User: The target is ribosomal protein bL25 (rplY) from Marinomonas sp.: MSLSINAVARTQEGKGASRRLRNEGLVPAVIYGGETAPVSISFKDNELLKAVGTPGFLTGLVEVTVEGKTEQVLVKALQRHPSTGAVMHMDLQRAQADKAITTRVPLSFINAAQSEGVSKQGGRLTVESKLAEVRCLPANLPEVLTVDVIKGQLDQIFHLSDVILPEGVELVSLLKGEDHDQPIARIGKSKR

The starting design is an antibody Fv: VH: QVQLVQSGAEVKKPGASVKLSCKASGYTFTKYYINWVRQAPGKGLEWIARINPNTGKTYYNEKFKGRATLTADKSTSTAYMQLSSLRSEDTAVYFCARDTWTYEPSGYPEYFDYWGQGTTVTVSS VL: DIVMTQSPSSLSASVGDRVTITCKASQDISNAVAWYQQKPGKAPKALIYAASSLQSGVPDRFTGSGSGTDFTLTISSLQPEDFADYFCQQKAEMPYTFGGGTKVEIK

Predicted complex (target, then binder):
């Protein structure tokens, strides 16, 4: 089931205009990319709050309807108020079903506690990269990429090549050659 | 300060080879990749290849595979590019450039932050 | 290979003008774009990396923007020292490729 939200086109931009929109219960946003010019839009604060709380909204494809016209987008940036956490601005990138996208996806490290490095050798998993940049068609975009560290030993370093990749998903760093296989985690000596 | 100093201009006949040098100073030579880029007269920039000076591992643009050979000498902090079977279309200024990428996780942005002054190679009969 | 289509190929402008140069990538490269300035007879000089980050020592009249496929270099108020060629470069995948360049000339 695809996520969807309605938006209103806006012509007023800039710092002052954005503040006025937020005072009226609207959140400014921009849709960019693809073959068309960027479009300034706004969301109703209450509708955006519900959408942001829905699983998959911030990490997957979203349908945005502007004046009856629907676009598929990815949330690329989200600005929050530092004290209240309220969404103040969003950047949305257009996605076309037949064109590859490049975006960052969270890494999930599993089975560390069960590994010999952690369970028997006094190690602790230290995560050095929480995200990995992927290239895929929009339909293949995973919510998360898994790194299984079950076989990890003390002092072992895990690299991008240890990431379990779904079909149709590539790691951008590895497209630059095998010497771009950067470390993402390690099992090091536990202090306590 | 980081500096890349390249060898002097070369004039060659078609079919010959040329070996260009790029001496690095002001940083740990083995920590950063060296790339080679050329620019024909009045033309844009064309990436040729890169080398990891620490391991000697190389990657070539397919257009130059078989003709370009990159090496590095750690003891002199010098990268070399040899281009064989020269043709008139190889007439260009050849640059070496340092890549900001490092194997450490902090090497996130990748671009060429320092460039050599360029070496002109002229291929004519 | 990723093609970087840069436009315009040349432009004439006066000191103080706002200048905009664009690059379009043939596929989504996120922010893996750098911009270089090259003066006649000289090596390129880095201006912008990661699409929008300003290189140390570069005046803040240079700004980069964009993500995905469309990227822009803007000079907010052109200075006499800014007459040069400008190139975008992608480093998302090998072979690394450059835009065709933009020659900025004084009127």

How does it sit on the target?

Expert: The prediction cannot place it reliably. All structures and effects here are computed and judged at the binding interface, rather than measured. Numbering is sequential along each chain; H: and L: mark the antibody's heavy and light chains, and unprefixed residues are the target's.

User: What does L:D28Q in CDR-L1 do?

Expert: L:Asp28 has no contacts that can be trusted. The variant is predicted to bind more weakly, so the start remains the running best. It also lacks a reliable pose, leaving the cause unclear.

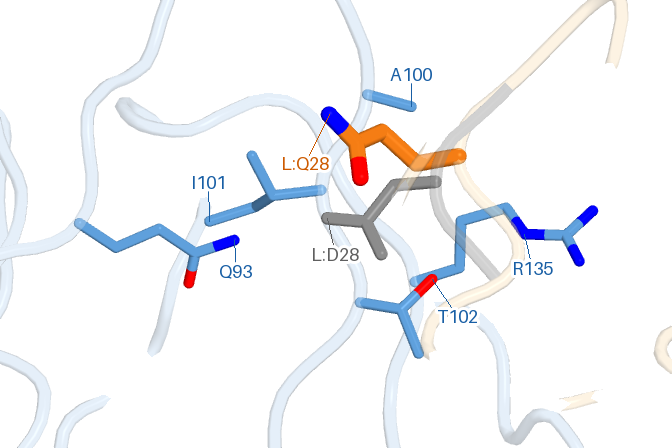
L:D28Q, with the old side chain gray, the new one orange, and target residues, including Gln93 and Thr102, blue. Dashes in these pictures mark polar contacts in a single prediction; the description keeps to bonds found in a majority of the models.

User: And H:W101S in CDR-H3 with L:Q27W in CDR-L1?

Expert: Neither old residue has known partners in the start. The pair is predicted to be harmful and is dropped. The pose stays uncertain, and neither swap can be blamed alone.

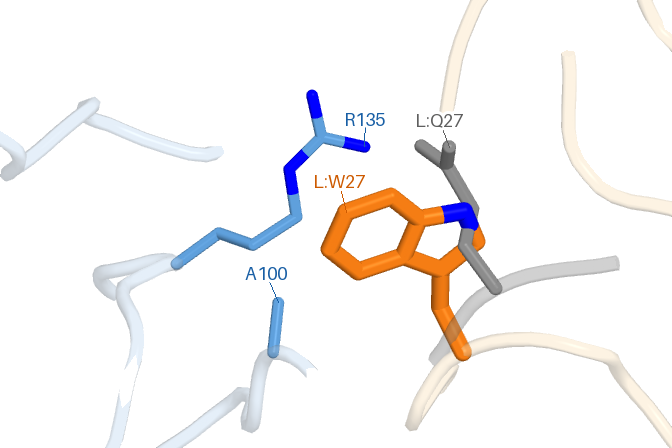
L:Q27W beside target Ala100 and Arg135.

User: What about H:Y33H in CDR-H1 with L:K91G in CDR-L3?

Expert: Again, the old contacts are unknown. This variant is predicted to bind far more tightly and becomes the running best. It adopts a defined pose: H:His33 rests against Asp179 and hydrogen-bonds to it, while the L:Gly91 backbone bonds to Lys176. Removing a lysine near Lys176 may relieve repulsion, though the two swaps' contributions cannot be separated.

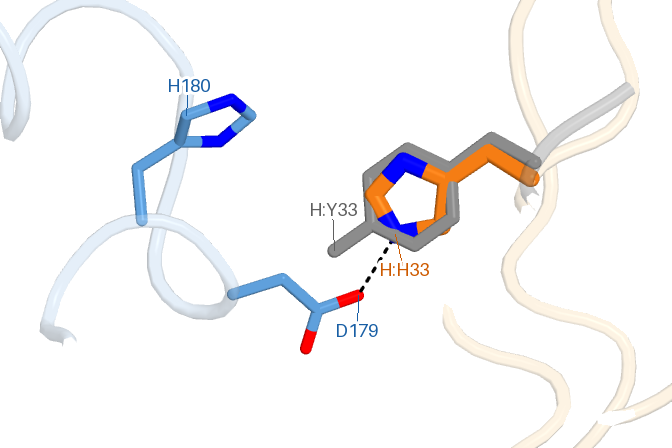
H:Y33H beside target Asp179 and His180.

User: How does L:A92F in CDR-L3 fare?

Expert: L:Ala92 only grazes Val172 and Lys176. The swap is predicted to be slightly harmful, so alanine stays. The ring lies against Thr102, Arg135, Val172 and Leu175, but L:Asp28 loses its hydrogen bond to Gln93 and L:Ser30 leaves Thr102. The added packing may not repay those losses.

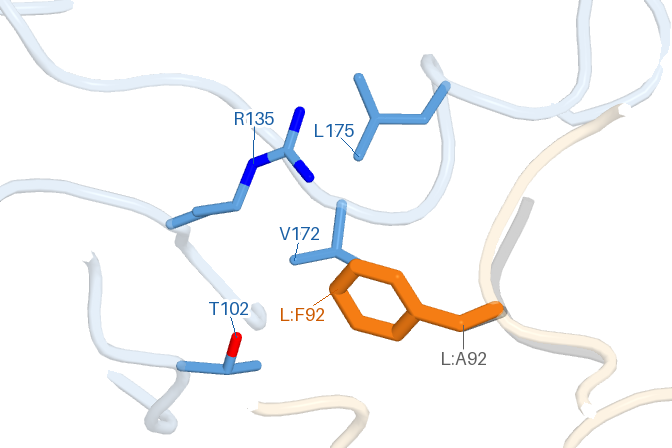
L:A92F among target Thr102, Arg135, Val172 and Leu175.

User: And L:A92E?

Expert: This replaces the same lightly engaged alanine. The variant is predicted to bind more weakly and is set aside. Glutamate forms a salt bridge with Arg135 and touches Val172, but it also approaches Glu133, whose repulsion may outweigh the bridge.

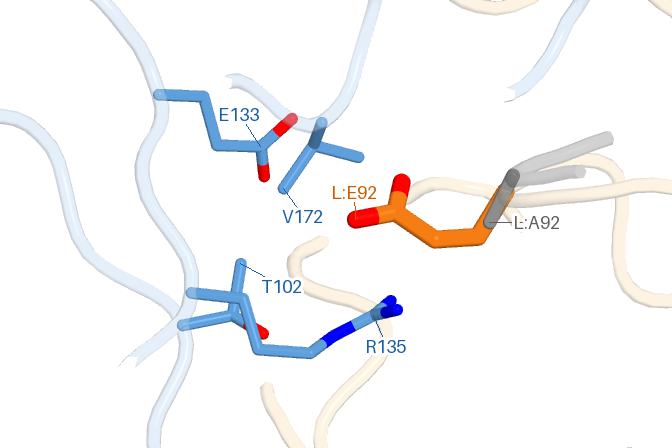
L:A92E among target Thr102, Glu133, Arg135 and Val172.

User: What happens with L:S30H in CDR-L1?

Expert: L:Ser30 touches Thr102 and hydrogen-bonds to Glu133. The swap is predicted to be harmless but no gain, so serine stays. Histidine leans on both residues and bonds to Arg104 instead, apparently an even trade.

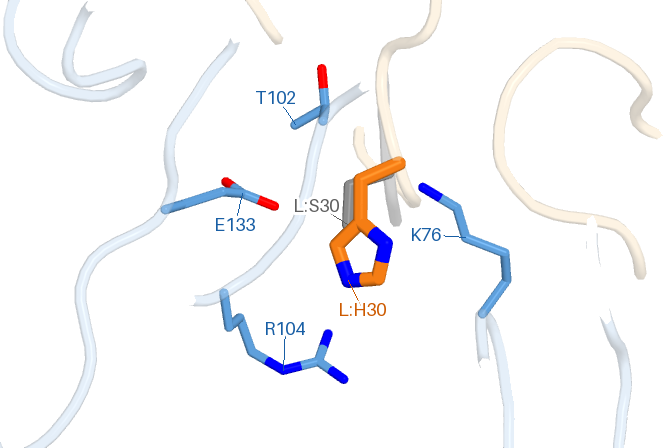
L:S30H near target Thr102, Arg104 and Glu133.

User: What about L:A92Y?

Expert: The alanine still just brushes Val172 and Lys176. This variant is predicted to bind more tightly and becomes the running best. Tyrosine covers the same residues as phenylalanine and adds a hydrogen bond to Thr102, although L:Gly91 loses its bond to Lys176. The two side chains differ only by a hydroxyl, which probably suits this partly polar patch.

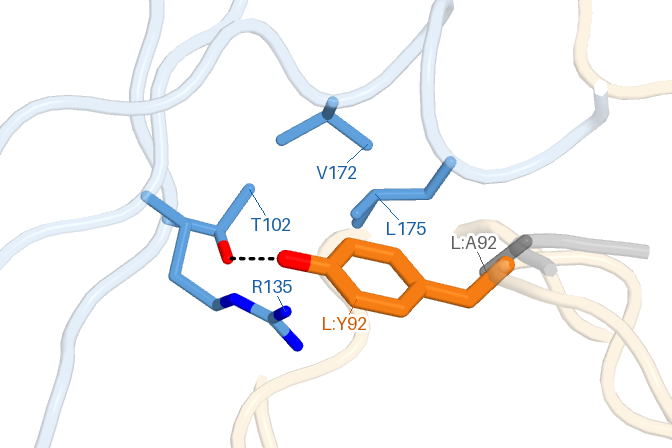
L:A92Y among target Thr102, Arg135, Val172 and Leu175.

User: And L:A32R in CDR-L1?

Expert: L:Ala32 makes no consistent target contact. The variant is predicted to bind about as tightly and is not kept. Arginine forms a salt bridge with Glu133 but sits near the positive Lys176, and heavy-chain contacts around Asp179 rearrange. Gains and losses may cancel.

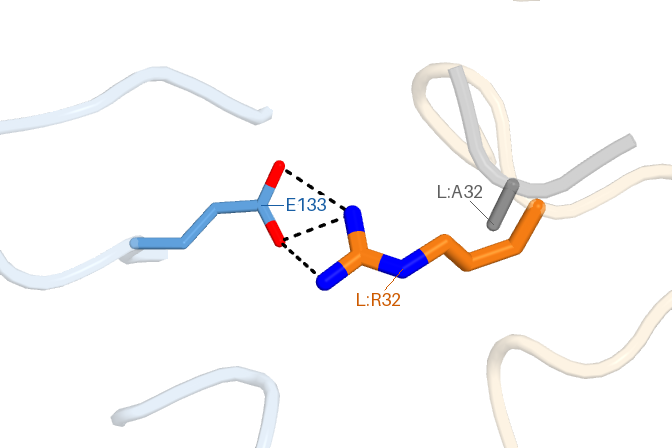
L:A32R beside target Glu133.

User: What does L:Y92S do?

Expert: L:Tyr92 bonds to Thr102 and also lies against Arg135, Val172 and Leu175. The swap is predicted to be harmless, with no advantage, so tyrosine stays. Serine gives up that packing but hydrogen-bonds to Arg135, suggesting that an uncharged hydrogen-bonding group matters more here than a ring.

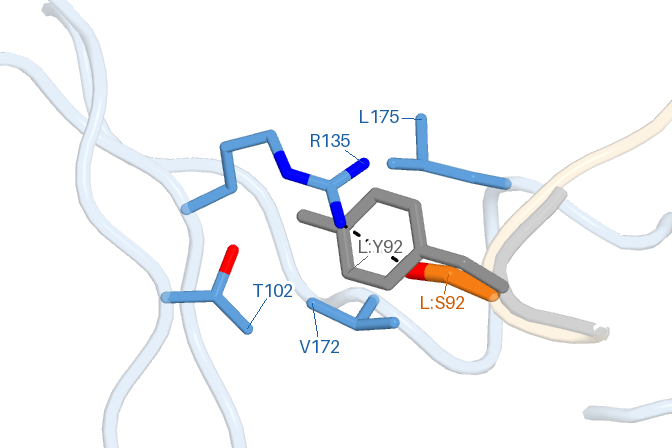
L:Y92S among target Thr102, Arg135, Val172 and Leu175.

User: How about L:A32K?

Expert: L:Ala32 again has no steady partner to lose. Binding is predicted to be about unchanged, and the running best stands. Lysine pairs with Glu133, while H:Arg50 gains a salt bridge to Asp179 and other heavy-chain hydrogen bonds to it disappear. As with arginine, pairing charges seems to bring no net benefit.

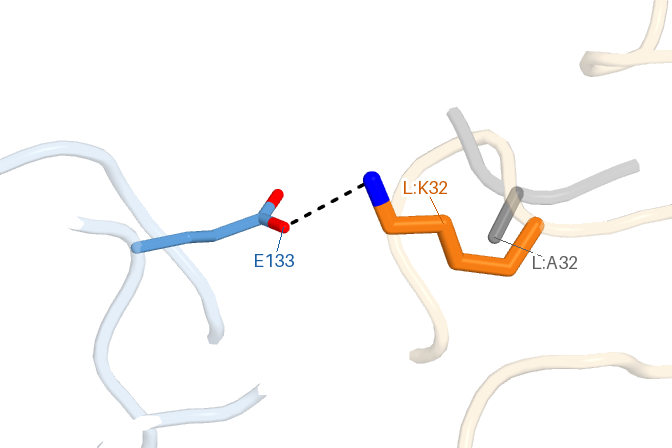
L:A32K beside target Glu133.

User: And L:A32Y?

Expert: It replaces that same unengaged alanine. The swap is predicted to be slightly helpful and joins the running best. Tyrosine hydrogen-bonds to Glu133 and nestles against it and Val172. The heavy chain rearranges much as with lysine, so the ring's extra packing may explain the small edge.

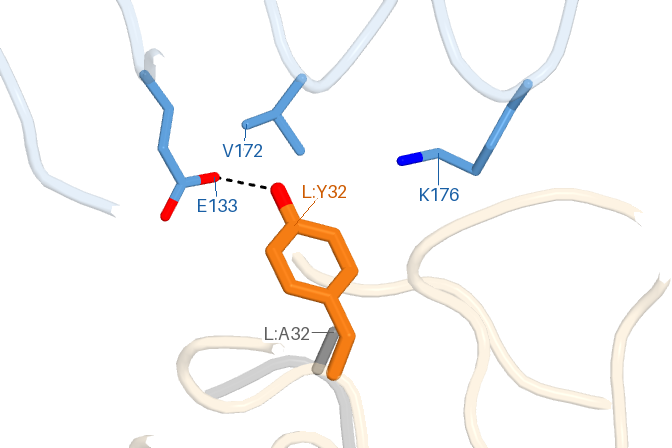
L:A32Y near target Glu133, Val172 and Lys176.

User: What about H:W101D with L:Q27E?

Expert: H:Trp101 lies across Asp179, His180 and Gln182, and L:Gln27 hydrogen-bonds to Arg135. The variant is predicted to bind far more weakly and is dropped. L:Glu27 forms a salt bridge with Arg135, while H:Asp101 engages only His180, and H:Arg50 loses its bridge to Asp179. Trading a broad ring for a negative charge beside an acidic loop is a plausible cause, but neither swap is isolated.

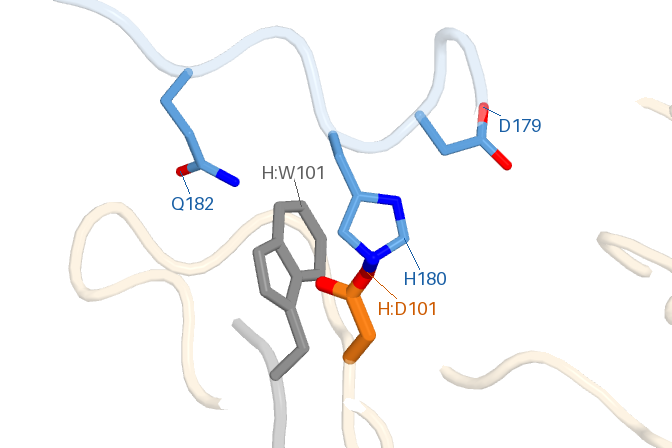
H:W101D beside target Asp179, His180 and Gln182.

User: How does L:Y92W fare?

Expert: L:Tyr92 holds its bond to Thr102 and its packing with Arg135, Val172 and Leu175. The swap is predicted to be very harmful, so tyrosine stays. The antibody can no longer be placed reliably. Tryptophan lacks the hydroxyl and may be too bulky, but there are no dependable contacts to confirm this.

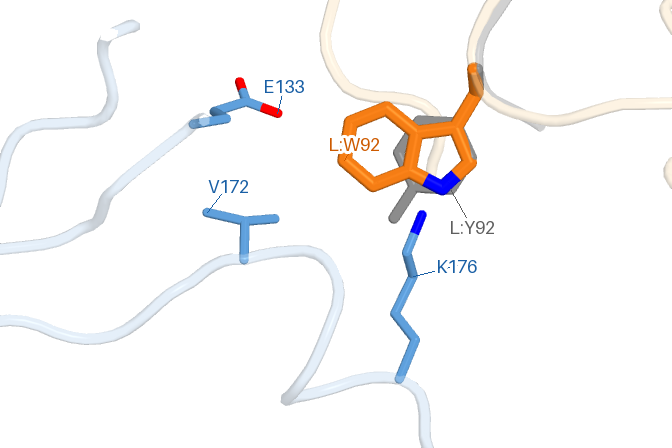
L:Y92W near target Glu133, Val172 and Lys176, with the old binder laid onto the new pose.

User: And L:G91T?

Expert: L:Gly91 now makes only glancing contact with Lys176. The variant is predicted to bind slightly more tightly and becomes the running best. The backbone hydrogen bond to Lys176 returns, and H:Tyr103 gains contacts with His159 and Pro183, though L:Gln27 lets go of Arg135. Threonine may steady the loop better than glycine, without the starting lysine's length or charge.

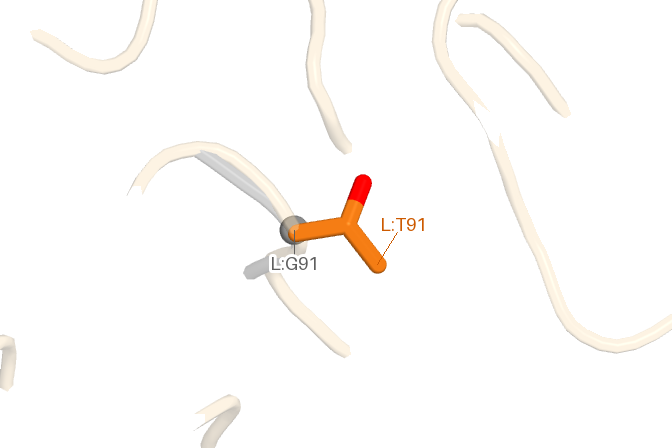
L:G91T, with no target residue close enough to be drawn.

User: Which design ranks highest overall?

Expert: The one carrying H:Y33H, L:A32Y, L:K91T and L:A92Y: VH: QVQLVQSGAEVKKPGASVKLSCKASGYTFTKYHINWVRQAPGKGLEWIARINPNTGKTYYNEKFKGRATLTADKSTSTAYMQLSSLRSEDTAVYFCARDTWTYEPSGYPEYFDYWGQGTTVTVSS VL: DIVMTQSPSSLSASVGDRVTITCKASQDISNYVAWYQQKPGKAPKALIYAASSLQSGVPDRFTGSGSGTDFTLTISSLQPEDFADYFCQQTYEMPYTFGGGTKVEIK

It is predicted to bind far more tightly than the start, with moderate confidence in its interface.

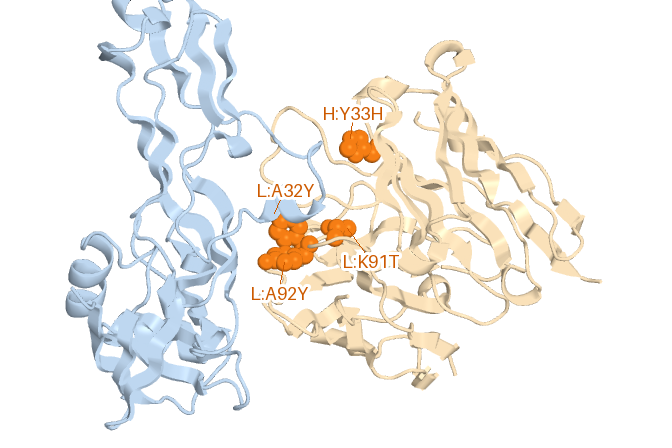
The whole final complex, with the target pale blue, the binder pale orange, and side chains that differ from the start as orange spheres.

User: What does this target want from a binder?

Expert: The predictions favor a grip on the stretch from Val172 to Pro183. Positive H:Arg50 and H:Lys57 meet Asp179 and Glu178, while aromatic H:Tyr59, H:Trp101 and H:Tyr103 cover the loop. Lys176 takes a salt bridge from H:Glu110, packing from L:Met94 and L:Tyr96, and hydrogen bonds from the CDR-L3 backbone.

On the light chain, they favor a small uncharged residue at L:91, tyrosine or serine at L:92 facing Thr102 and Arg135, and, slightly, tyrosine at L:32 against Glu133, where positive charge adds nothing. They disfavor tryptophan, glutamate and, mildly, phenylalanine at L:92. On the evidence of paired swaps only, they also argue against lysine at L:91 and against replacing H:Trp101 with a small polar residue.